# An antibody Fv against a LytTR family regulator

An arginine on a short loop between two strands marks this site on a LytTR family transcriptional regulator from Neolewinella. Beside it lie a tyrosine, a histidine and a glutamate, while further arginines line a neighbouring patch.

The target sequence, which may be a single domain of the protein: MAFQSGQLTITSDPRSPDPRRDRIYVHYKKRMTRIMTSEIRYVEANRAYCHLVTTDGREFTLSLSLGALERQLPQGNIIRIHRSYLANVLHIDGIGDKALRTGKKTLPLSRNCREELFRRIRVIGKG

The starting Fv: VH: QVQLVQSGAEVKKPGASVKVSCKASGYDITIYGVSWVRQAPGQGIEWMGWILRRFGVKNYAQKVQGRVTMTTDRSTSTAYMDLRSLRSDDTAVYYCARTYYNPPDDDDESFGMNVWGQGTTVTVSS VL: DVVMTQSPLSLPVTLGQPASISCRSSQSVVDDDGLTALNWFQQRPGQSPRRLIYKASNRASGVPDRFSGSGSGTDFTLKISRVEAEDVGFYYCMQMLGTTDTFGGGTKVEIK

Predicted starting complex, target first:
């Protein structure tokens, strides 16, 4: 036996907060801690751990691979820039040939990640 | 030049503690991991644990869990392994080794345990 | 925990002849990105270990080209193409995938 109720059509403003896109919750110091995705500066991987650094200098160590974290992060501005790094495009201050700068930190930028990065930013041409 | 230099030999009685130091030069010890192993006389290499200071994580082998503490001192560029409640079967040569899992370049030979200390003999006897 | 099994335990070889050391892991030591977290070490009598091979097949700087590593997944081999007197000692494989660094039991290489 199946019931069909009325259908609710929801029109969303793309600028409206979406708690599934704008934040994550991580295990830290025996509790779930909220991190806004806009606050994430970069992620560094080592072994089975990810080290997440926020714009205000908070640091979180997560017990999972970078690929696993990448799959769980909301679609958005946090992208793979290297096999061992994710970066938030919102906080990239400079881009070189094989590296980028975010705040005071310099991170490696792999060639195969460079094209995806450039699709997400506006570059003013020389002419 | 990247180098690890360990503290000198120790003779201890059962029930005492030993703290072996491992001074790093030529690199920043907060970036790389430090792994500790030991080798009892005539035996193979046994992993004891590692510390990854930058990530705030440590992992200890089950056999020494509860008796070992691994630390670093950034100001002196020195890693420490403190083993408590010593038993005669803790008699061994103890080594530190630098570890690095994810170097920036795929070709970087810094991967793995590429730098080893010279070893510290710890003898535990009555 | 990953168990690393080396064979043979003892390997007497004739000077100038090849030597081959096997290492088998109880589970894959390849990470999600395809990196093989397998190393080989040499320990000469009275010395600390020295890395020979990293990532299963990459020879470390300063290691003679007579040493080579191969294998994938769970089965790995260290080969010495022509054994020299300085090659006497113990050889260990080690995996570092995940949260532990697990060594094989070692192989003693000696000249017969």
């Amino acid at each position: 036996m199946a019931f069909q109720s009325g259908q609710l059509t929801i029109t969303s403003d793309p600028r409206s907060p979406d708690p599934r896109r704008d934040r994550i919750y991580v295990h830290y110091k025996k509790r779930m801690t909220r991190i806004m995705t806009s606050e994430i500066r970069y992620v560094e991987a080592n072994r089975a751990y990810c080290h997440l650094v926020t714009t205000d200098g908070r640091e979180f160590t997560l017990s999972l691979s970078l690929g696993a974290l990448e799959r769980q992060l909301p679609q958005g501005n946090i992208i793979r820039i290297h096999r061992s790094y994710l970066a938030n495009v919102l906080h990239i201050d400079g881009i070189g040939d094989k590296a980028l700068r975010t705040g005071k930190k310099t991170l490696p930028l792999s060639r195969n990640c460079r094209e995806e990065l450039f699709r997400r930013i506006r570059v003013i041409g020389k002419g | 030049q990247v180098q690890l230099v360990q503290s000198g030999a120790e003779v201890k009685k059962p029930g005492a503690s030993v703290k072996v130091s491992c001074k790093a030069s030529g690199y920043d010890i907060t970036i790389y991991g430090v792994s500790w192993v030991r080798q009892a006389p005539g035996q193979g290499i046994e992993w004891m644990g590692w510390i990854l200071r930058r990530f705030g994580v440590k992992n200890y082998a089950q056999k020494v869990q509860g008796r070992v503490t691994m630390t670093t001192d950034r100001s002196t560029s020195t890693a420490y392994m403190d083993l408590r409640s010593l038993r005669s079967d803790d008699t061994a040569v103890y080594y530190c080794a630098r570890t690095y899992y994810n170097p920036p370049d795929d070709d970087d030979e810094s991967f793995g345990m590429n730098v080893w200390g010279q070893g510290t003999t710890v003898t535990v006897s009555s | 925990d990953v168990v690393m099994t080396q064979s043979p335990l003892s390997l007497p070889v004739t000077l100038g002849q090849p030597a081959s050391i096997s290492c088998r892991s109880s589970q894959s030591v390849v990470d999600d990105d395809g990196l093989t977290a397998l190393n080989w070490f040499q320990q000469r009598p009275g010395q600390s270990p020295r890395r020979l091979i990293y990532k299963a097949s990459n020879r470390a700087s300063g290691v003679p080209d007579r040493f080579s590593g191969s294998g994938s997944g769970t089965d790995f081999t260290l080969k010495i193409s022509r054994v020299e007197a300085e090659d006497v000692g113990f050889y260990y494989c080690m995996q570092m995938l995940g949260t532990t660094d697990t060594f094989g039991g070692g192989t003693k290489v000696e000249i017969k």

All structures and outcomes here come from computation, and none has been checked by experiment. Numbering runs sequentially along each chain and follows no antibody scheme. Binder residues carry a VH or VL label, and unlabelled residues belong to the target.

The loop arginine, Arg47, starts out against VH Trp50 and VH Tyr101, with a salt bridge to VL Asp101. CDR-H2 covers the adjoining strands, and the aspartates of CDR-L1 face Ser65 and Arg83. Each candidate is built on the baseline, the best design so far, and compared with it.

## CDR-L3 and CDR-H3 around the Arg47 loop

The first candidate is VL Ala60→Ser + VL Thr99→Asn. The alanine, in CDR-L2, has no lasting contact with the target, while the threonine, in CDR-L3, rests against Tyr49. The pair ranks better and becomes the baseline. VL Ser60 stays clear of the target, VL Asn99 still meets Tyr49, and VH Asn59 loses its hydrogen bond to that tyrosine. These contacts do not explain the gain.

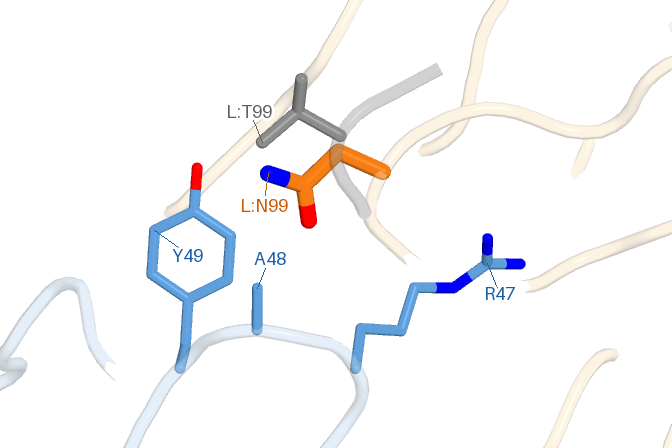
VL Thr99→Asn beside Arg47, Ala48 and Tyr49, with the old side chain gray, the new one orange and target residues blue. In every panel, a dashed line is a polar contact in that particular model; the text counts only contacts that most of the models share.

VH Tyr101→Ala + VH Pro103→Met alters CDR-H3, where the tyrosine leans on Arg47 and the proline grazes His82. Predicted binding is essentially unchanged, and the baseline stays. The alanine only brushes Asn46 and Arg47, the methionine settles against Arg83, and VL Asn99 leaves Tyr49. Either the tyrosine ring is dispensable or the methionine makes up for it.

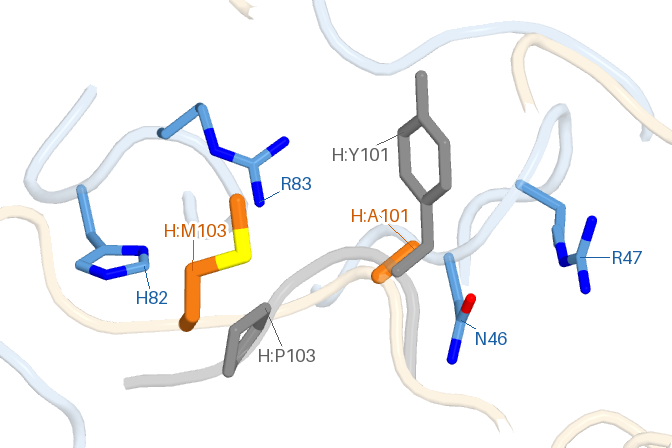
VH Tyr101→Ala + VH Pro103→Met, with Asn46, Arg47, His82 and Arg83.

In VH Tyr100→Arg + VL Asp101→Asn, the old tyrosine lightly touches Asn46 and Tyr85, and the old aspartate pairs with Arg47. The modelled interface deteriorates sharply. VH Arg100 finds no stable partner, and VL Asn101 offers Arg47 a hydrogen bond in place of the salt bridge, joined by a backbone bond from VL Gly98. Both substitutions make the binder more positive, which probably suits this arginine-rich site poorly.

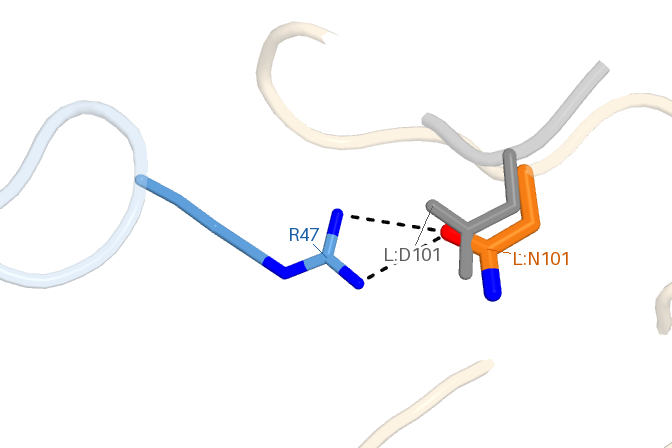
VL Asp101→Asn, shown with Arg47.

## CDR-L1 near Ser65

VH Tyr101→Ala + VL Asp32→Glu again takes the ring off Arg47, this time while lengthening a CDR-L1 aspartate that scarcely reaches Ser65 and Arg71. The modelled interaction gets stronger, and both substitutions are carried forward. VL Glu32 hydrogen-bonds to Ser65 and the backbone of Gly67, while VH Ala101 skims Asn46 and Ser84. VL Asp33 gains a salt bridge to Arg83, and VL Asn99 trades Tyr49 for a hydrogen bond to the Ala48 backbone. Glutamate's extra reach is a plausible cause, though neither substitution is tested alone.

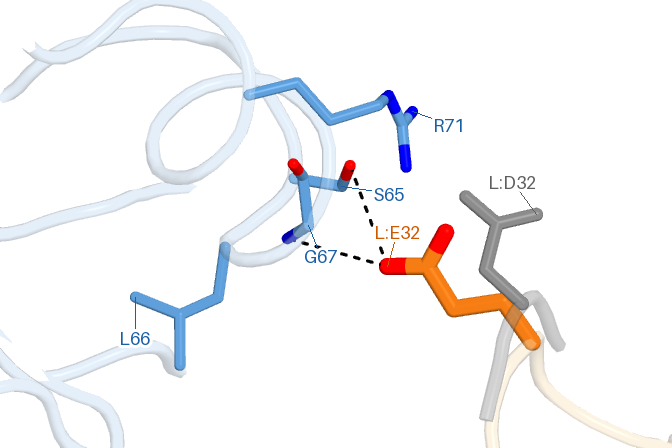
VL Asp32→Glu near Ser65, Leu66, Gly67 and Arg71.

## CDR-H2 and CDR-H3 along the strands

Next is VH Phe55→Leu + VH Asn102→Gly. The CDR-H2 phenylalanine spreads over Glu44, Ala45, Asn46, Tyr49, His51 and Thr61, with a backbone hydrogen bond to Thr61. The CDR-H3 asparagine hydrogen-bonds to Glu44 and Tyr85 and lies against Ser84. This candidate ranks far worse. Leucine keeps the backbone bond but covers only Asn46 and His51, and glycine hardly meets Ala45 and Asn46. CDR-L1 also lets go of Arg83, although VH gains contacts with Arg47 and Tyr49. The smaller residues probably leave too much surface uncovered.

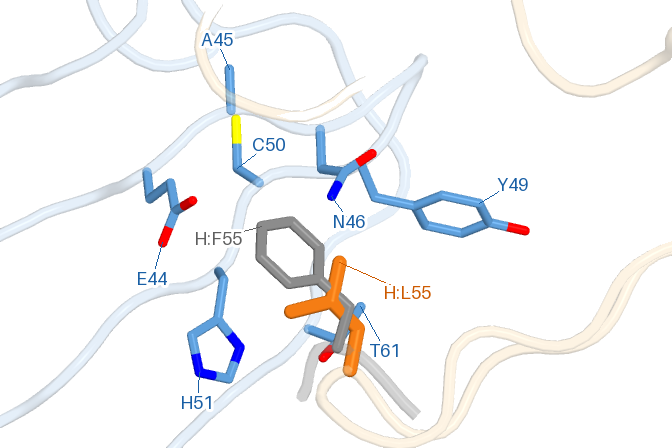
VH Phe55→Leu over Glu44, Asn46, Tyr49, His51 and Thr61.

VH Phe55→Tyr + VL Glu32→Asn adds a hydroxyl to that strand-covering ring and replaces the glutamate bonded to Ser65 and Gly67. Predicted binding is greatly reduced. The tyrosine retains much of the packing and hydrogen-bonds to Glu44, but VL Asn32 loses touch with the target and the VL Asp33 bridge to Arg83 disappears. The contacts point toward CDR-L1 as the cause, without clearing the tyrosine.

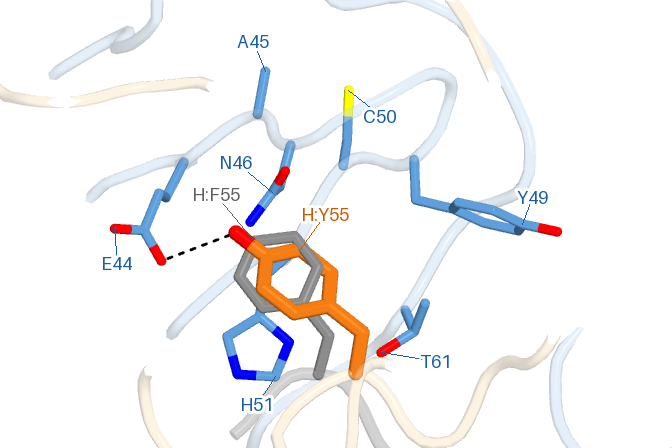
VH Phe55→Tyr among Glu44, Asn46, Tyr49, Cys50, His51 and Thr61.

VH Arg54→Leu + VH Asn102→Ile makes two polar positions hydrophobic. The arginine forms a salt bridge with Glu44 while sitting near the like-charged Lys105, and the asparagine bonds to Glu44 and Tyr85. The modelled interaction gets much weaker. Leucine lies against His51 and isoleucine against Ala45, Asn46 and Ser84, while VH Phe55 loses its packing with Thr61. Nonpolar contact seems a poor exchange for the polar bonds around Glu44.

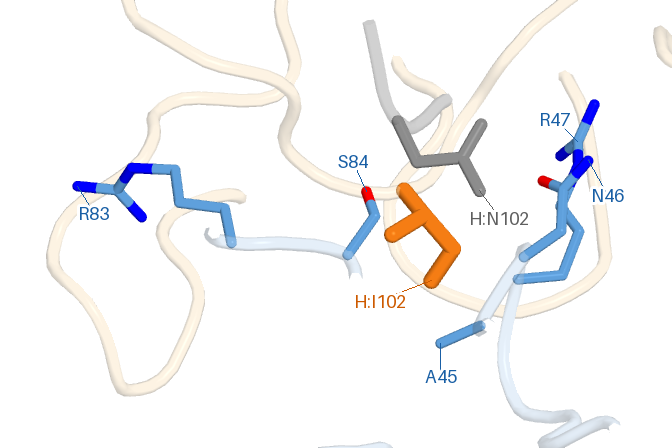
VH Asn102→Ile with Ala45, Asn46, Arg47, Arg83 and Ser84, the old binder superimposed on the new pose.

VH Arg53→Asp reverses the charge of a CDR-H2 residue that has no persistent target contact. It ranks about the same and is not kept. The aspartate finds no partner either, suggesting that negative charge does little unless it is placed against the target.

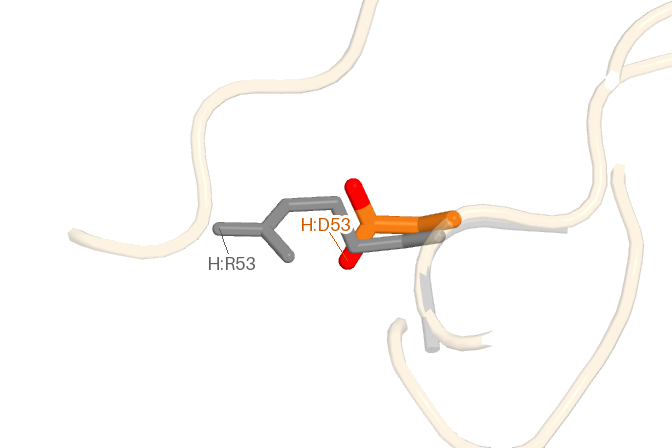
VH Arg53→Asp, with no target residue near enough to draw.

## The edge by Gly67 and Arg71

VL Glu32→Ser + VL Gly98→Pro shortens the side chain that reaches Ser65 and Gly67 and stiffens a CDR-L3 position at the fringe of Arg47. The combination is expected to hurt. Serine makes no lasting contact, and proline only grazes Arg47 and Ala48. The lost hydrogen bonds are a likely cause, though proline may also strain its loop.

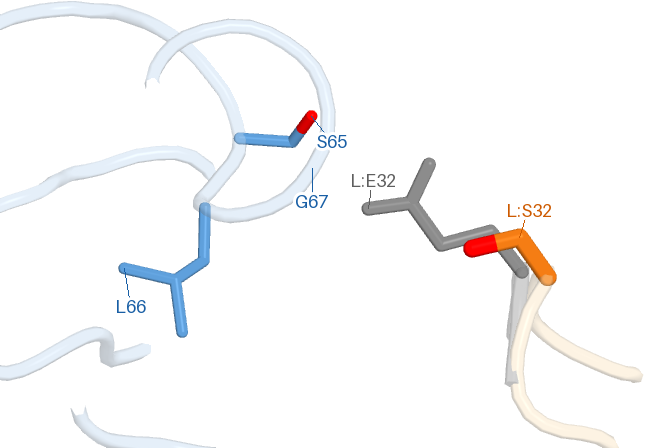
VL Glu32→Ser beside Ser65, Leu66 and Gly67.

With VH Asn102→Met + VL Glu32→Arg, the binder gives up the amide bonded to Glu44 and Tyr85 and the acid bonded to Ser65 and Gly67. The modelled interface deteriorates. Methionine rests on Ala45 and Asn46 and has a backbone hydrogen bond to Ser84, while the new arginine sits close to Arg71. Charge repulsion and the missing side-chain bonds could both contribute.

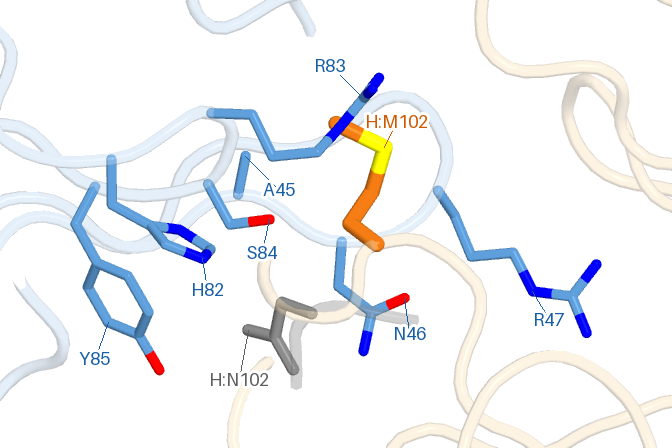
VH Asn102→Met with Ala45, Asn46, Ser84, Tyr85 and their neighbours.

## CDR-H1 and the centre of the site

VH Gly33→Glu puts an acidic side chain at a CDR-H1 position that has no regular contact with the target. Predicted binding is improved, and this becomes the baseline. The glutamate lies along Arg47, forms a salt bridge with it and hydrogen-bonds to Asn46. Around it, VH Ala101 now meets Arg47, and VH Asn59 and VL Asn99 regain Tyr49. As a lone substitution it earns the credit, most likely by giving Arg47 another acidic partner.

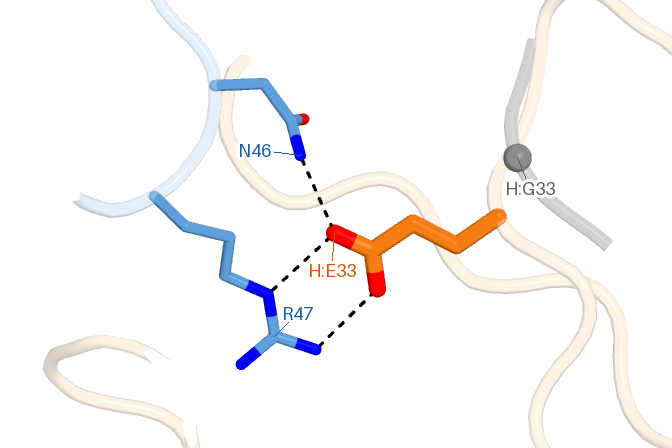
VH Gly33→Glu, with Asn46 and Arg47.

VH Phe55→Leu + VH Ala101→Tyr removes the ring spanning the strands and restores one where alanine touches Arg47. The result ranks worse. Leucine holds only His51 and the backbone bond to Thr61. The tyrosine lies against Arg47, but VH Glu33 stops packing there, while VH Asn102 gains hydrogen bonds to Arg83 and Ser84. Both candidates with VH Leu55 lose strand coverage and rank lower, which suggests that the larger ring matters.

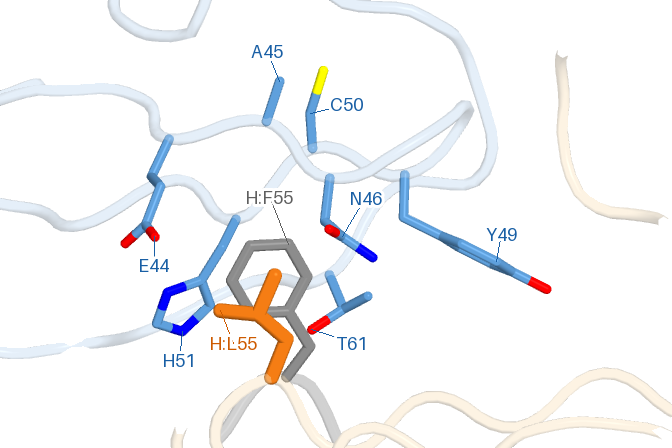
VH Phe55→Leu, shown with Glu44, Ala45, Asn46, Tyr49, His51 and Thr61.

VH Glu33→Gly + VL Asn58→Asp removes the acid engaging Asn46 and Arg47 and adds one at a CDR-L2 position off the interface. The modelled interaction gets weaker. Neither new residue engages the target, and VH Ala101 and VL Met96 both lose Arg47. Net charge is the same, so the placement of the acid appears to be what counts.

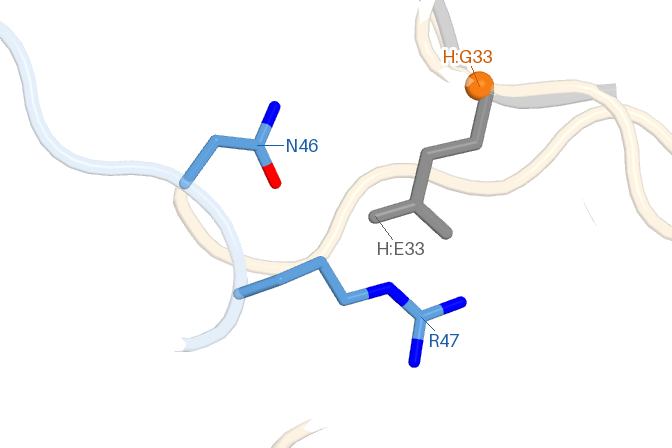
VH Glu33→Gly beside Asn46 and Arg47.

## CDR-H2 at Glu44 and Tyr49

VH Arg54→Lys + VL Met96→Gln changes the salt-bridge partner of Glu44 and a CDR-L3 methionine that holds Arg47 through packing and a backbone hydrogen bond. Predicted binding is about level, so the baseline stands. Lysine preserves the bridge, albeit near Lys105, and glutamine touches Arg47 only lightly. Either basic residue seems able to serve Glu44, and the methionine may be replaceable.

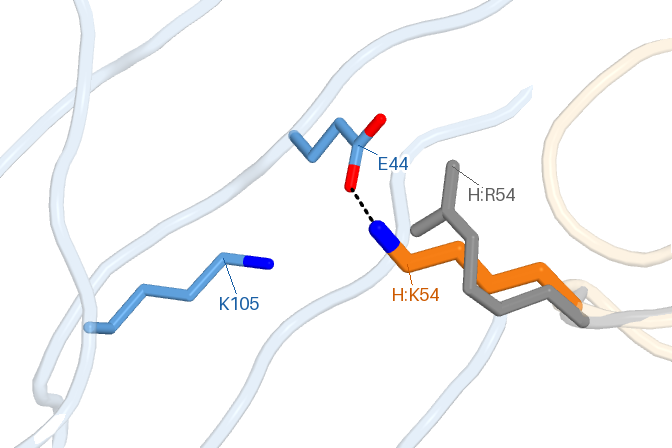
VH Arg54→Lys with Glu44 and Lys105.

VH Asn59→Ala removes a CDR-H2 amide that hydrogen-bonds to Tyr49. This is expected to hurt. Alanine has no stable contact with the target, and a new backbone bond between VH Asn102 and Ser84 does not make up the difference. The Tyr49 bond probably contributes in this baseline, even though the first candidate advanced while losing it.

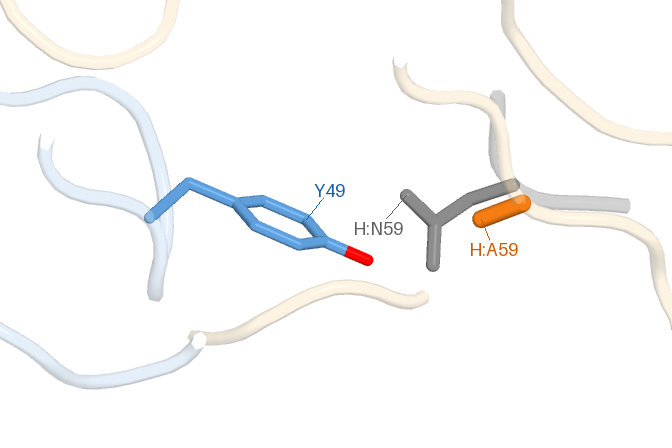
VH Asn59→Ala next to Tyr49.

VH Val57→Arg + VL Leu35→Glu places charges at two hydrophobic positions, the valine against Tyr49 and the CDR-L1 leucine against Arg83. The candidate ranks far worse. The arginine still meets Tyr49 and extends to His51, but VH Trp50 loses Tyr49 and VH Phe55 loses Ala45 and Asn46. The glutamate forms no bridge to Arg83. Crowding in CDR-H2, the lost leucine contact or both may be responsible.

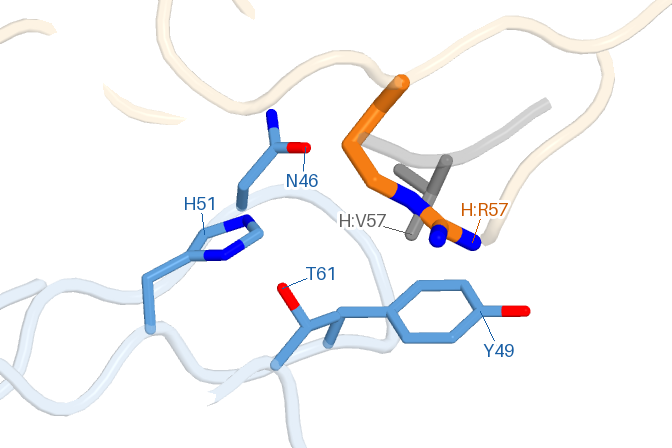
VH Val57→Arg with Asn46, Tyr49, His51 and Thr61.

## The whole interface

The best design overall carries VH Gly33→Glu + VH Tyr101→Ala + VL Asp32→Glu + VL Ala60→Ser + VL Thr99→Asn. It ranks far better than the starting Fv, and its interface is predicted with confidence.

Its sequence: VH: QVQLVQSGAEVKKPGASVKVSCKASGYDITIYEVSWVRQAPGQGIEWMGWILRRFGVKNYAQKVQGRVTMTTDRSTSTAYMDLRSLRSDDTAVYYCARTYANPPDDDDESFGMNVWGQGTTVTVSS VL: DVVMTQSPLSLPVTLGQPASISCRSSQSVVDEDGLTALNWFQQRPGQSPRRLIYKASNRSSGVPDRFSGSGSGTDFTLKISRVEAEDVGFYYCMQMLGNTDTFGGGTKVEIK

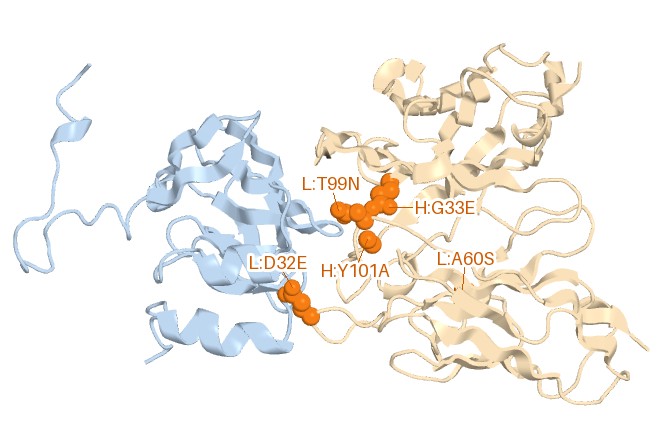
The final complex, with the target pale blue, the binder pale orange and side chains that differ from the start as orange spheres.

The predictions favor surrounding Arg47 with acids at VH 33 and VL 101, alongside VH Trp50, with a small alanine sufficient at VH 101. Along the strands they favor phenylalanine at VH 55, a basic residue at VH 54 for Glu44, a compact hydrophobic residue at VH 57, and hydrogen-bonding asparagines at VH 59 and VH 102. In CDR-L1 they favor glutamate at VL 32, which pairs with Arg71 in the final model, while VL Asp33 bridges to Arg80 and VL Leu35 rests against Arg83. Of these preferences, only VH Glu33 and VH Asn59 are supported by single substitutions, and the others are inferred from pairs or from contacts.

The same predictions argue against neutralizing the acids that face Arg47, shortening VL 32 or reversing its charge, shrinking VH 55, stripping the amide from VH 102, and putting charges at VH 57 and VL 35 together. Added negative charge is expected to help only where the side chain reaches a partner on the target.